Client: Here is my starting design, a nanobody against a chloramphenicol resistance protein from Lachnospiraceae.

Target: MTVIEGIINFLGGYEKERIGVDKLESRTVSYSLMKAPQENVKYYINGVEIHTNYYQLMARLDAKSEQERIANNAWGQGIAEWISQKNREKQYPVLDGYRCTGISVSTPFYINVTDNSNAVYQMTIAIEYEYVKENET

Nanobody: QVQLQESGGGLVQPGGSLRLSCAASGSIFTENDLGWYRQAPGKQRELVAAISLFGRTNYADSVKGRFTISRDNAKNTVYLQMNSLKPEDTAVYYCTADVLPEERTYWGQGTQVTVSS

Backbone model:
């Protein structure tokens, strides 16, 4: 199963709630989502394991003008606030074989790389889930 | 190395249909925006259709209503359904993937589409 597919499906809900958020007429806007190498596992006395994985959402956006940069920052703040609200409502990504217990923004939206016309923005999303086992020893 | 493999091109009469397929190796398909470009003889490459990571689609004005881009995550495949084909749709069609943060566009080798009576 594809934890990353569950995260993508979840994040797609943001675009459905905000008409016109994604604009791809000229391929100047593009997105990538990738798993970061850092992982954390916590073990509890009852045998429960809580795993935290990190995913980087990256967006190339037009950034030539101040107005574009302001709009990009507003978009980034909007998705971060949306994620926070979903976490408070306990509305998590659906992950096959895992019970998601939290989603948060661990690094807010910021410019990673820039050139004369475009910038690549990045945010880091933390996914917390309980490991579900069929057999235990 | 990332590889994109197009298939489904060929010769078709005006008004006909073709479905192009593009298979991607590894995770490139699920993690990134995908697209189709075309290049007619003597012309520059132009964007035909794009599908975002989140499933949002966009089309060139010249193909709106006739072409449909879609993705099948289970098969790591992106499709271009081309209906009501016209002679001006004749071109080599290329599948693409945009990868961040490197800002690298990966290109397939292309598949020829010829619309001729």
């Amino acid at each position: 199963m594809t934890v990353i597919e569950g995260i993508i499906n979840f994040l797609g809900g943001y675009e459905k709630e905000r008409i016109g958020v994604d604009k791809l007429e000229s391929r100047t806007v593009s997105y990538s989502l990738m798993k970061a190498p850092q992982e954390n596992v916590k073990y509890y006395i009852n045998g429960v394991e809580i795993h935290t994985n990190y995913y980087q959402l990256m967006a190339r956006l037009d950034a030539k003008s101040e107005q574009e940069r302001i709009a990009n920052n507003a978009w980034g703040q909007g998705i971060a606030e949306w994620i926070s609200q979903k976490n408070r409502e306990k509305q998590y990504p659906v992950l096959d074989g895992y019970r998601c217990t939290g989603i948060s923004v661990s690094t807010p939206f910021y410019i990673n790389v820039t050139d004369n016309s475009n910038a690549v923005y990045q945010m880091t999303i933390a996914i917390e889930y309980e490991y579900v086992k069929e057999n235990e020893t | 190395q990332v590889q994109l493999q197009e298939s489904g091109g060929g010769l078709v009469q005006p008004g006909g249909s073709l479905r192009l397929s593009c298979a991607a190796s590894g995770s490139i398909f699920t993690e990134n925006d995908l697209g189709w470009y075309r290049q007619a003889p003597g012309k520059q490459r132009e964007l035909v259709a794009a599908i975002s990571l989140f499933g949002r689609t966009n089309y060139a004005d010249s193909v709106k209503g006739r072409f449909t881009i879609s993705r099948d995550n289970a098969k790591n495949t992106v499709y271009l359904q081309m209906n009501s084909l016209k002679p001006e749709d004749t071109a080599v069609y290329y599948c693409t993937a945009d990868v961040l943060p490197e800002e690298r566009t990966y290109w397939g080798q292309g598949t020829q589409v010829t619309v001729s009576s």

How does it sit?

Consultant: Every structure and binding effect here is computed, not observed. With each chain numbered sequentially, the nanobody's CDR1 pairs its backbone with a target strand at Tyr31 and Leu33. CDR2 rests against the helix carrying Ile8 and Leu11, while CDR3 covers Met58 and forms salt bridges with Arg27 and Arg60. We'll call the best design so far the template.

Client: The first round changes the nanobody's leucine 34 to glycine and arginine 56 to lysine. Leu34 grazes the target's Arg27, and Arg56 its Glu15 and Arg18. Is stronger binding predicted?

Consultant: No, predicted binding weakens sharply. Neither new residue keeps a steady target contact. So little contact is lost that glycine loosening CDR1 may be the larger problem.

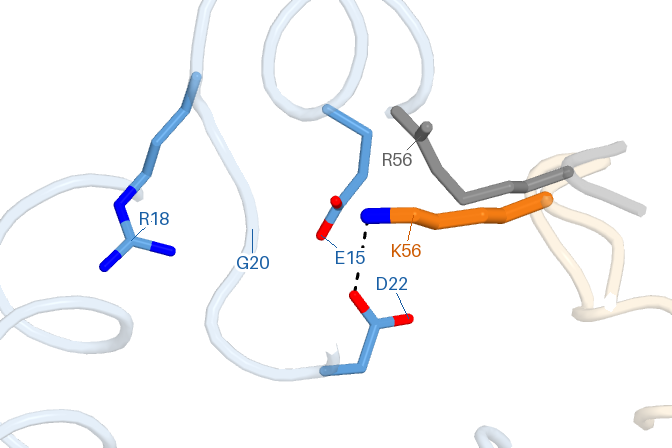
Arginine 56 to lysine near Glu15 and Arg18, with the old side chain gray, the new one orange and target residues blue. Dashes in these pictures mark polar contacts in a single prediction; only those that persist from model to model count as bonds in the text.

Client: Do glutamate 31 to valine and aspartate 33 to glutamate compromise predicted binding? Glu31 touches the target's Ile4 and pairs with Leu33; Asp33 lies against Ser30 and hydrogen-bonds to Tyr31's backbone.

Consultant: Yes, severely, and no reliable pose emerges. Both changes fall in the strand pairing, where even one extra carbon might misplace a hydrogen bond.

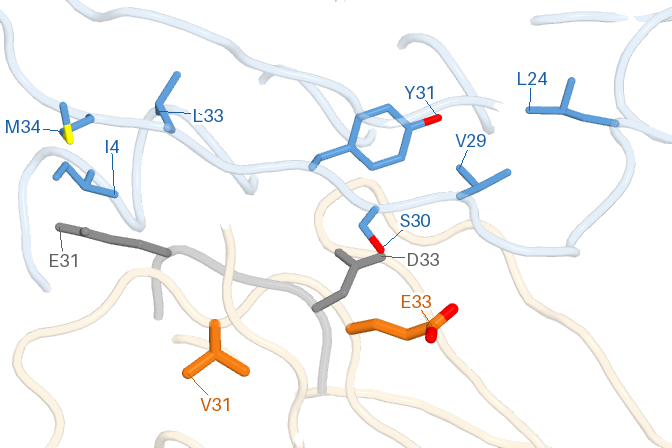
Glutamate 31 to valine and aspartate 33 to glutamate, with target Ile4, Tyr31 and Leu33.

Client: Are leucine 34 to proline and phenylalanine 54 to isoleucine worth pursuing? Leu34 grazes Arg27, while Phe54 covers the target's Leu11, Gly12, Glu15 and Tyr31.

Consultant: No, predicted binding is far worse, and the placement is uncertain. Proline may distort the backbone, and isoleucine lacks the ring's flat face.

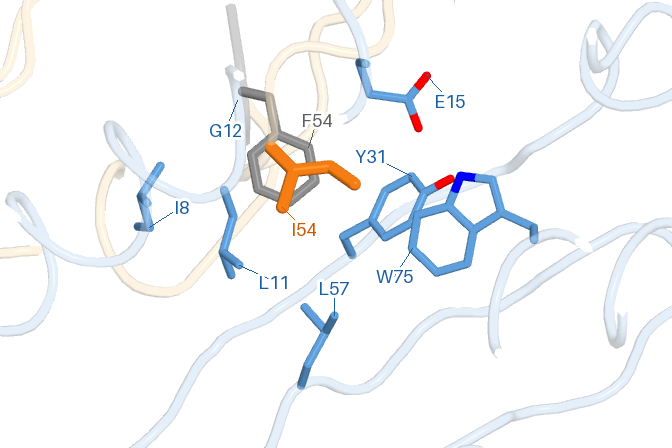
Phenylalanine 54 to isoleucine, with target Leu11, Gly12 and Tyr31.

Client: Serine 52 just reaches the target's Glu15, and asparagine 58 its Lys23 and Leu24. Does changing them to histidine and phenylalanine, respectively, strengthen binding?

Consultant: No, modelled binding is much weaker, with no dependable pose. The rings may crowd CDR2, though such light original contacts explain little.

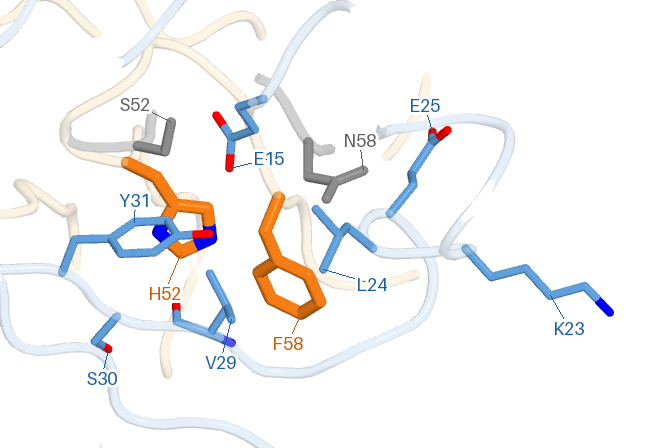
Serine 52 to histidine and asparagine 58 to phenylalanine, near target Glu15, Lys23 and Leu24.

Client: Threonine 30 rests on the target's Glu5, and glycine 35 brushes Arg27. Do threonine 30 to isoleucine and glycine 35 to proline compromise binding?

Consultant: Yes, badly, in the prediction. Ile30 still meets Glu5 and the nanobody's Arg56 gains Glu25, but Pro35 has no lasting contact. Proline may strain the nanobody's own strand.

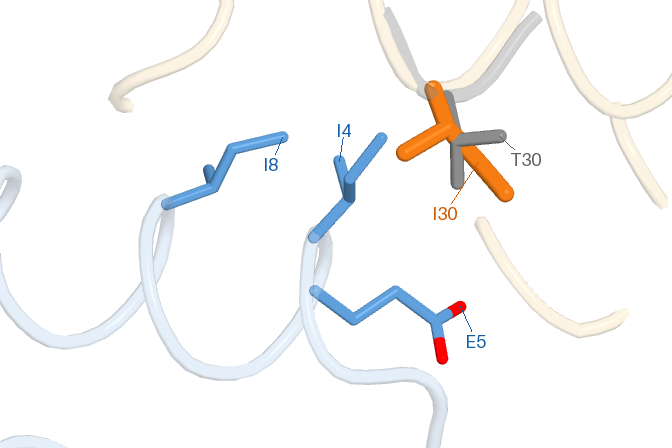
Threonine 30 to isoleucine, with target Ile4, Glu5 and Ile8.

Client: Is phenylalanine 54 to tyrosine with asparagine 58 to leucine worth pursuing? The ring sits on the target's helix around Gly12, and Asn58 skims Lys23 and Leu24.

Consultant: No, it is expected to bind far worse, and it finds no convincing pose. Tyrosine's hydroxyl may fit poorly in that largely nonpolar spot, though Leu58 could contribute.

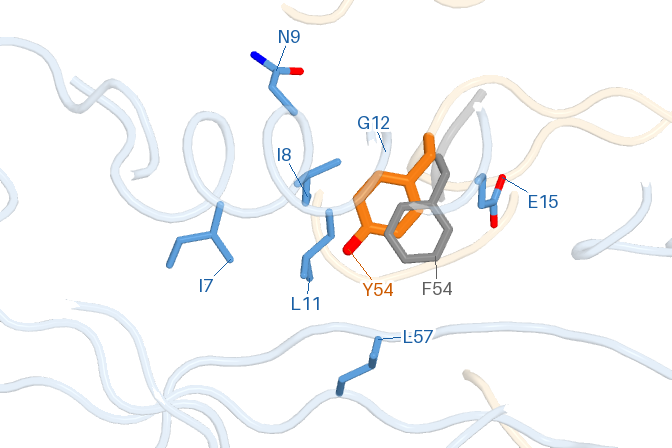
Phenylalanine 54 to tyrosine, laid onto the earlier pose, with target Ile8, Leu11 and Gly12.

Client: Glycine 35 and alanine 50 both lightly touch the target's Arg27. Do glycine 35 to tryptophan and alanine 50 to glutamine give stronger binding?

Consultant: No, computed binding weakens. Trp35 leans on the target's Val29 and Gln50 hydrogen-bonds to its backbone, but the added bulk may intrude on space Arg27 needs.

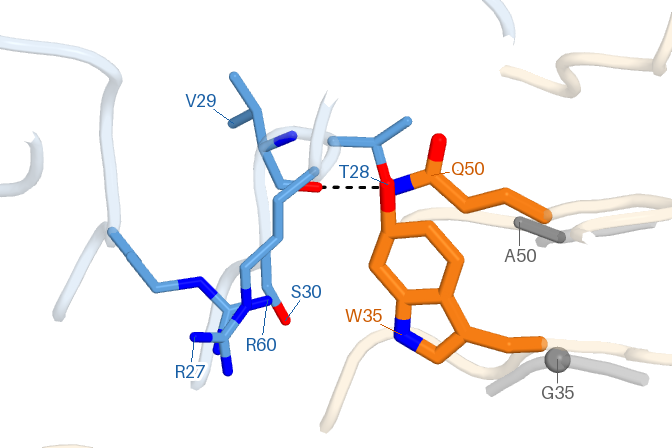
Glycine 35 to tryptophan and alanine 50 to glutamine, with target Arg27 and Val29.

Client: Do leucine 34 to phenylalanine and leucine 53 to glycine compromise binding? Leu34 grazes Arg27; Leu53 nestles against the target's Ile8, Tyr31, Ser32 and Leu33.

Consultant: Yes, heavily, by prediction, leaving the pose unresolved. Glycine removes the side chain bridging the target's helix and strand, and Phe34 may be too large.

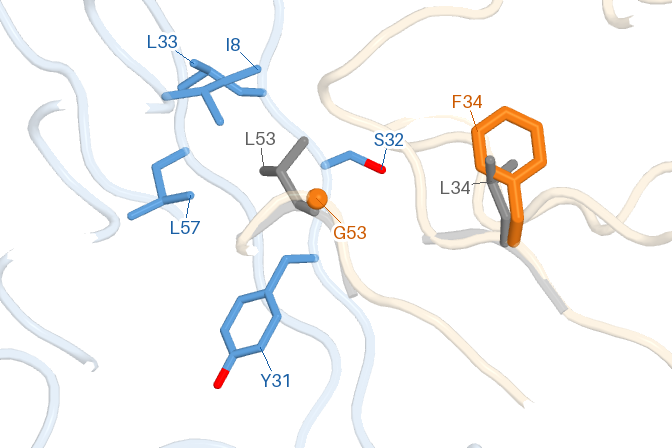
Leucine 53 to glycine and leucine 34 to phenylalanine, laid onto the earlier pose, with target Ile8 and Tyr31.

Client: Are leucine 34 to alanine and leucine 100 to valine worth pursuing? Leu34 grazes Arg27. Leu100 covers the target's Tyr31, Ser32, Met58, Ala59 and Arg60, with a backbone hydrogen bond to Ser32.

Consultant: Yes, predicted binding is better, and this becomes the template. Ala34 has no steady contact. Val100 keeps the hydrogen bond and trades Ala59 for Ser30 and Val120. The nanobody's Asp98 now hydrogen-bonds to Ser30 and Pro101 meets Ser32, while Glu103 leaves Val120. Smaller side chains may let the loops settle closer, but neither change can be credited alone.

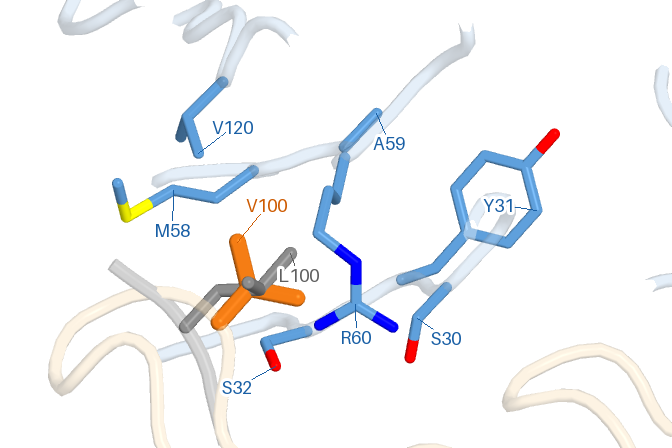
Leucine 100 to valine, with target Ser30, Ser32, Met58 and Val120.

Client: Do glutamate 31 to tryptophan and valine 99 to phenylalanine strengthen binding? Glu31 meets the target's Ile4 and Leu33, and Val99 brushes Ser32.

Consultant: No, predicted binding falls steeply. The nanobody adopts a different pose, with Trp31 just reaching Ser106 and Phe99 holding nothing consistently. The rings may obstruct strand pairing.

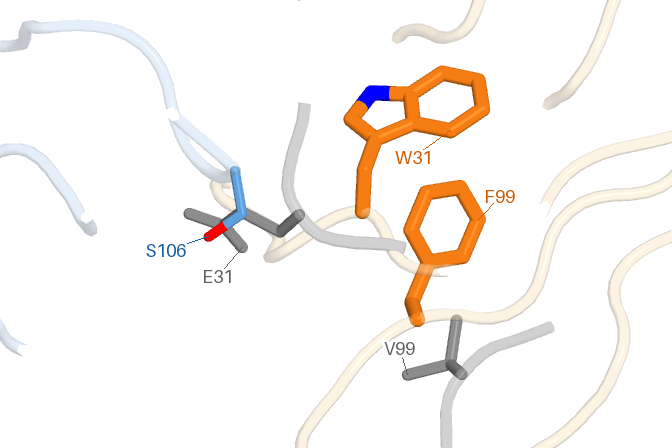
Glutamate 31 to tryptophan and valine 99 to phenylalanine, with the old binder laid onto the new pose near target Ser106.

Client: Do asparagine 58 to lysine and valine 100 to leucine compromise binding? Asn58 skims the target's Asp22, Leu24 and Glu25; Val100 sits amid Ser30, Ser32, Met58 and Arg60.

Consultant: Yes, modelled binding suffers. The pose shifts, Lys58 grazes Thr28 and Val29, and Leu100 resumes its original contacts. The nanobody's Asp98 loses Ser30 and Arg60, while Glu103 takes up Arg60 near the like-charged Asp115. That exchange may be the cost.

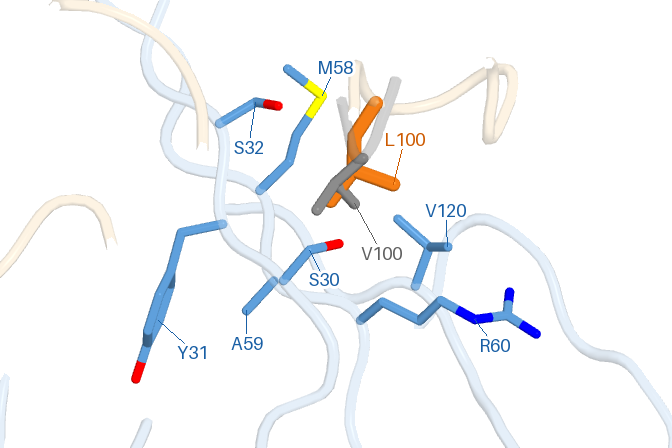
Valine 100 to leucine, with target Ser30, Met58 and Arg60.

Client: Are phenylalanine 54 to leucine and glutamate 103 to tryptophan worth pursuing? Phe54 now covers the target's Leu11, Gly12, Tyr31 and Leu57, and Glu103 hardly touches Val113.

Consultant: No, expected binding is far worse, and the pose moves. Trp103 spreads across Arg60, Val113, Asp115, Asn118 and Val120, but Leu54 loses Gly12 and Leu57, gaining Glu15. Added surface at the edge apparently cannot replace the ring's fit.

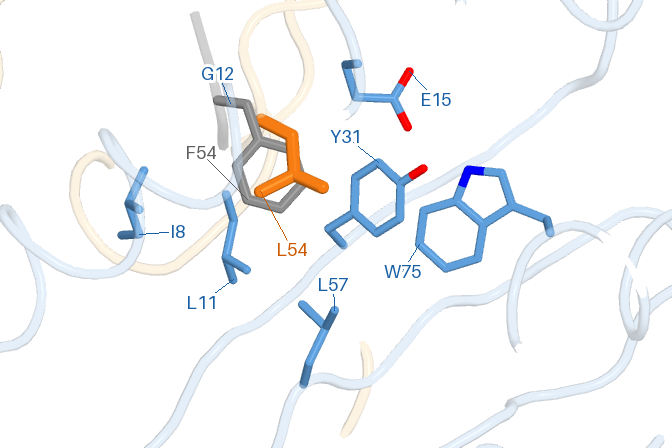
Phenylalanine 54 to leucine, with target Leu11, Gly12 and Leu57.

Client: Does changing both proline 101 and glutamate 103 to aspartate strengthen binding? Pro101 lies on the target's Ser32, Met34 and Met58, and Glu103 brushes Val113.

Consultant: No, it weakens in the prediction. Asp103 forms a salt bridge with Arg60, but Asp101 loses Ser32. A charge against the methionines, plus a looser loop, probably outweighs that gain.

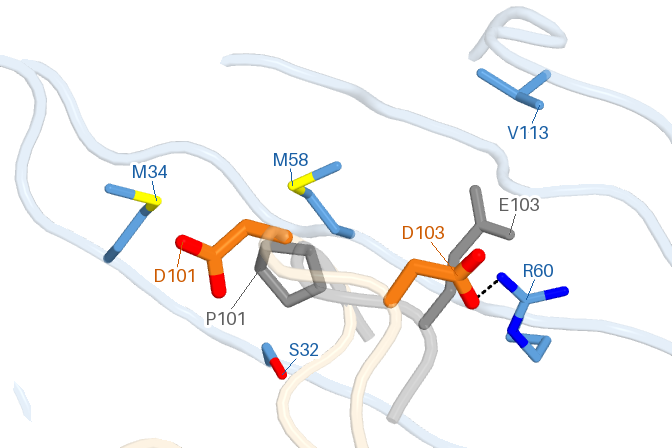
Proline 101 and glutamate 103 to aspartate, with target Met34, Met58 and Arg60.

Client: Do glutamate 31 to phenylalanine and phenylalanine 54 to tyrosine compromise binding? Glu31 pairs with the target's Leu33, and Phe54 lies over Leu11 and Gly12.

Consultant: Yes, predicted binding drops greatly, with no trustworthy pose. Either could be responsible, since earlier replacements at both positions also accompanied large losses.

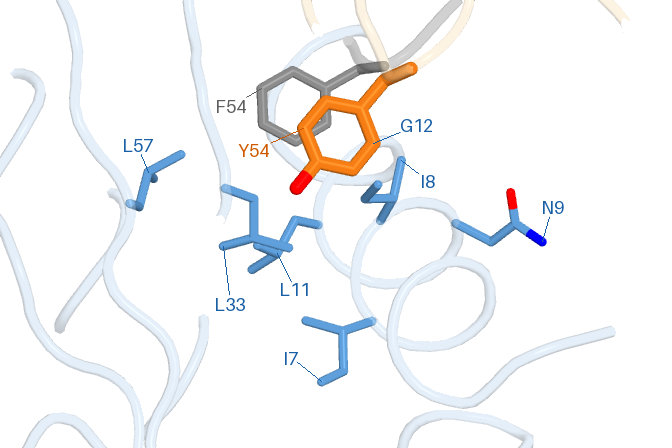
Phenylalanine 54 to tyrosine, laid onto the earlier pose, with target Leu11, Gly12 and Leu57.

Client: Are leucine 53 to isoleucine and valine 100 to leucine worth pursuing? Leu53 touches the target's Ile8 and Tyr31 through Leu33; Val100 sits amid Ser30, Ser32, Met58 and Arg60.

Consultant: Yes, computed binding improves, making this the template. Ile53 keeps its neighbors except Leu33, Leu100 regains Ala59, and the nanobody's Asp98 adds a backbone hydrogen bond to Ser32. Isoleucine's branching may suit the gap between helix and strand. Leu100 also appeared in the weaker Lys58 variant, so its partner change seems to matter.

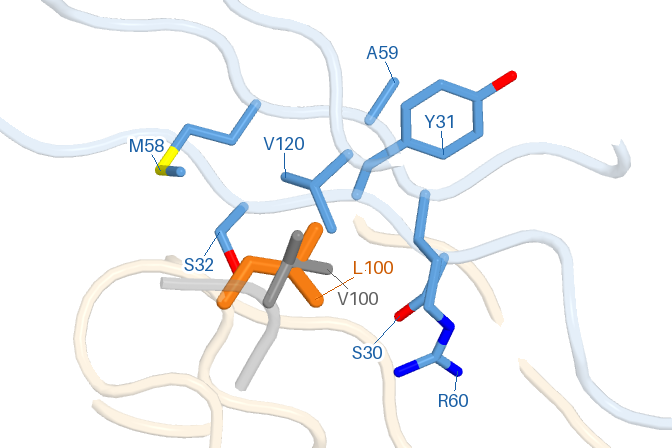
Valine 100 to leucine, with target Ser32, Met58, Ala59 and Arg60.

Client: Do alanine 50 to isoleucine and tyrosine 59 to histidine strengthen binding? Both residues graze the target's Leu24, and Ala50 also Arg27.

Consultant: No, predicted binding weakens. Ile50 presses on Leu24, His59 still only brushes it, and Glu103 meets Val120, but Asp98 loses its hydrogen bonds to Ser30 and Ser32. Bulk at position 50 may again disturb the seating.

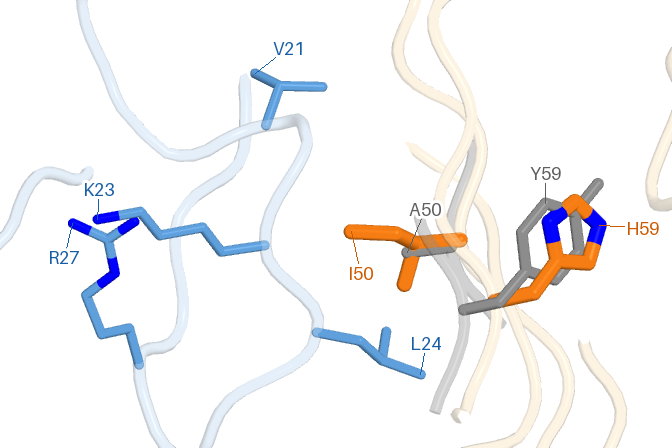
Alanine 50 to isoleucine and tyrosine 59 to histidine, with target Leu24 and Arg27.

Client: Which design comes out best overall?

Consultant: The one with leucine 34 to alanine and leucine 53 to isoleucine, with Leu100 restored. It is predicted to bind far better than the start, through a confidently modelled interface.

Sequence: QVQLQESGGGLVQPGGSLRLSCAASGSIFTENDAGWYRQAPGKQRELVAAISIFGRTNYADSVKGRFTISRDNAKNTVYLQMNSLKPEDTAVYYCTADVLPEERTYWGQGTQVTVSS

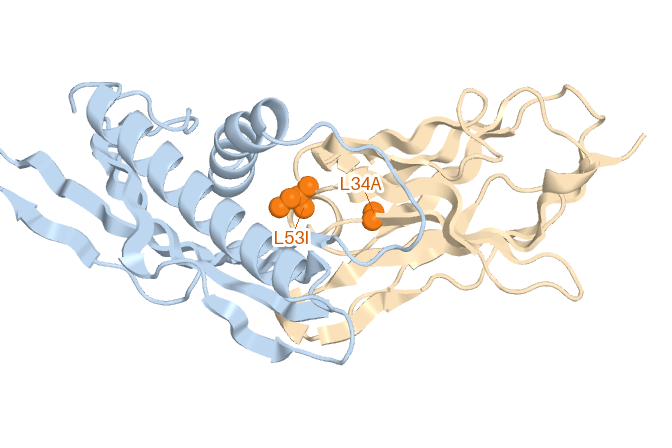
The final complex, target pale blue and nanobody pale orange, with side chains differing from the start as orange spheres.

Client: So what does this target want from a binder?

Consultant: The predictions favor keeping the nanobody's Glu31, Asn32 and Asp33 hydrogen-bonded along the target's Tyr31 to Leu33. They favor isoleucine at 53 against Ile8, phenylalanine at 54 over Leu11 and Gly12, and nonpolar Leu100 and Pro101 on Met58. Acidic Asp98 links Arg27 and Arg60, and Arg56 pairs with Glu15. Position 34 does best with alanine, whose backbone hydrogen-bonds to Arg27 in the final design.

They disfavor glycine, proline or a ring at 34, proline at 35, bulk at 35 and 50, charge at 101, and replacing Glu31, Asn58 or Phe54. Because the changes came in pairs, each preference is an inference, but extra contacts at the rim repeatedly fail to pay when the central ones are disturbed.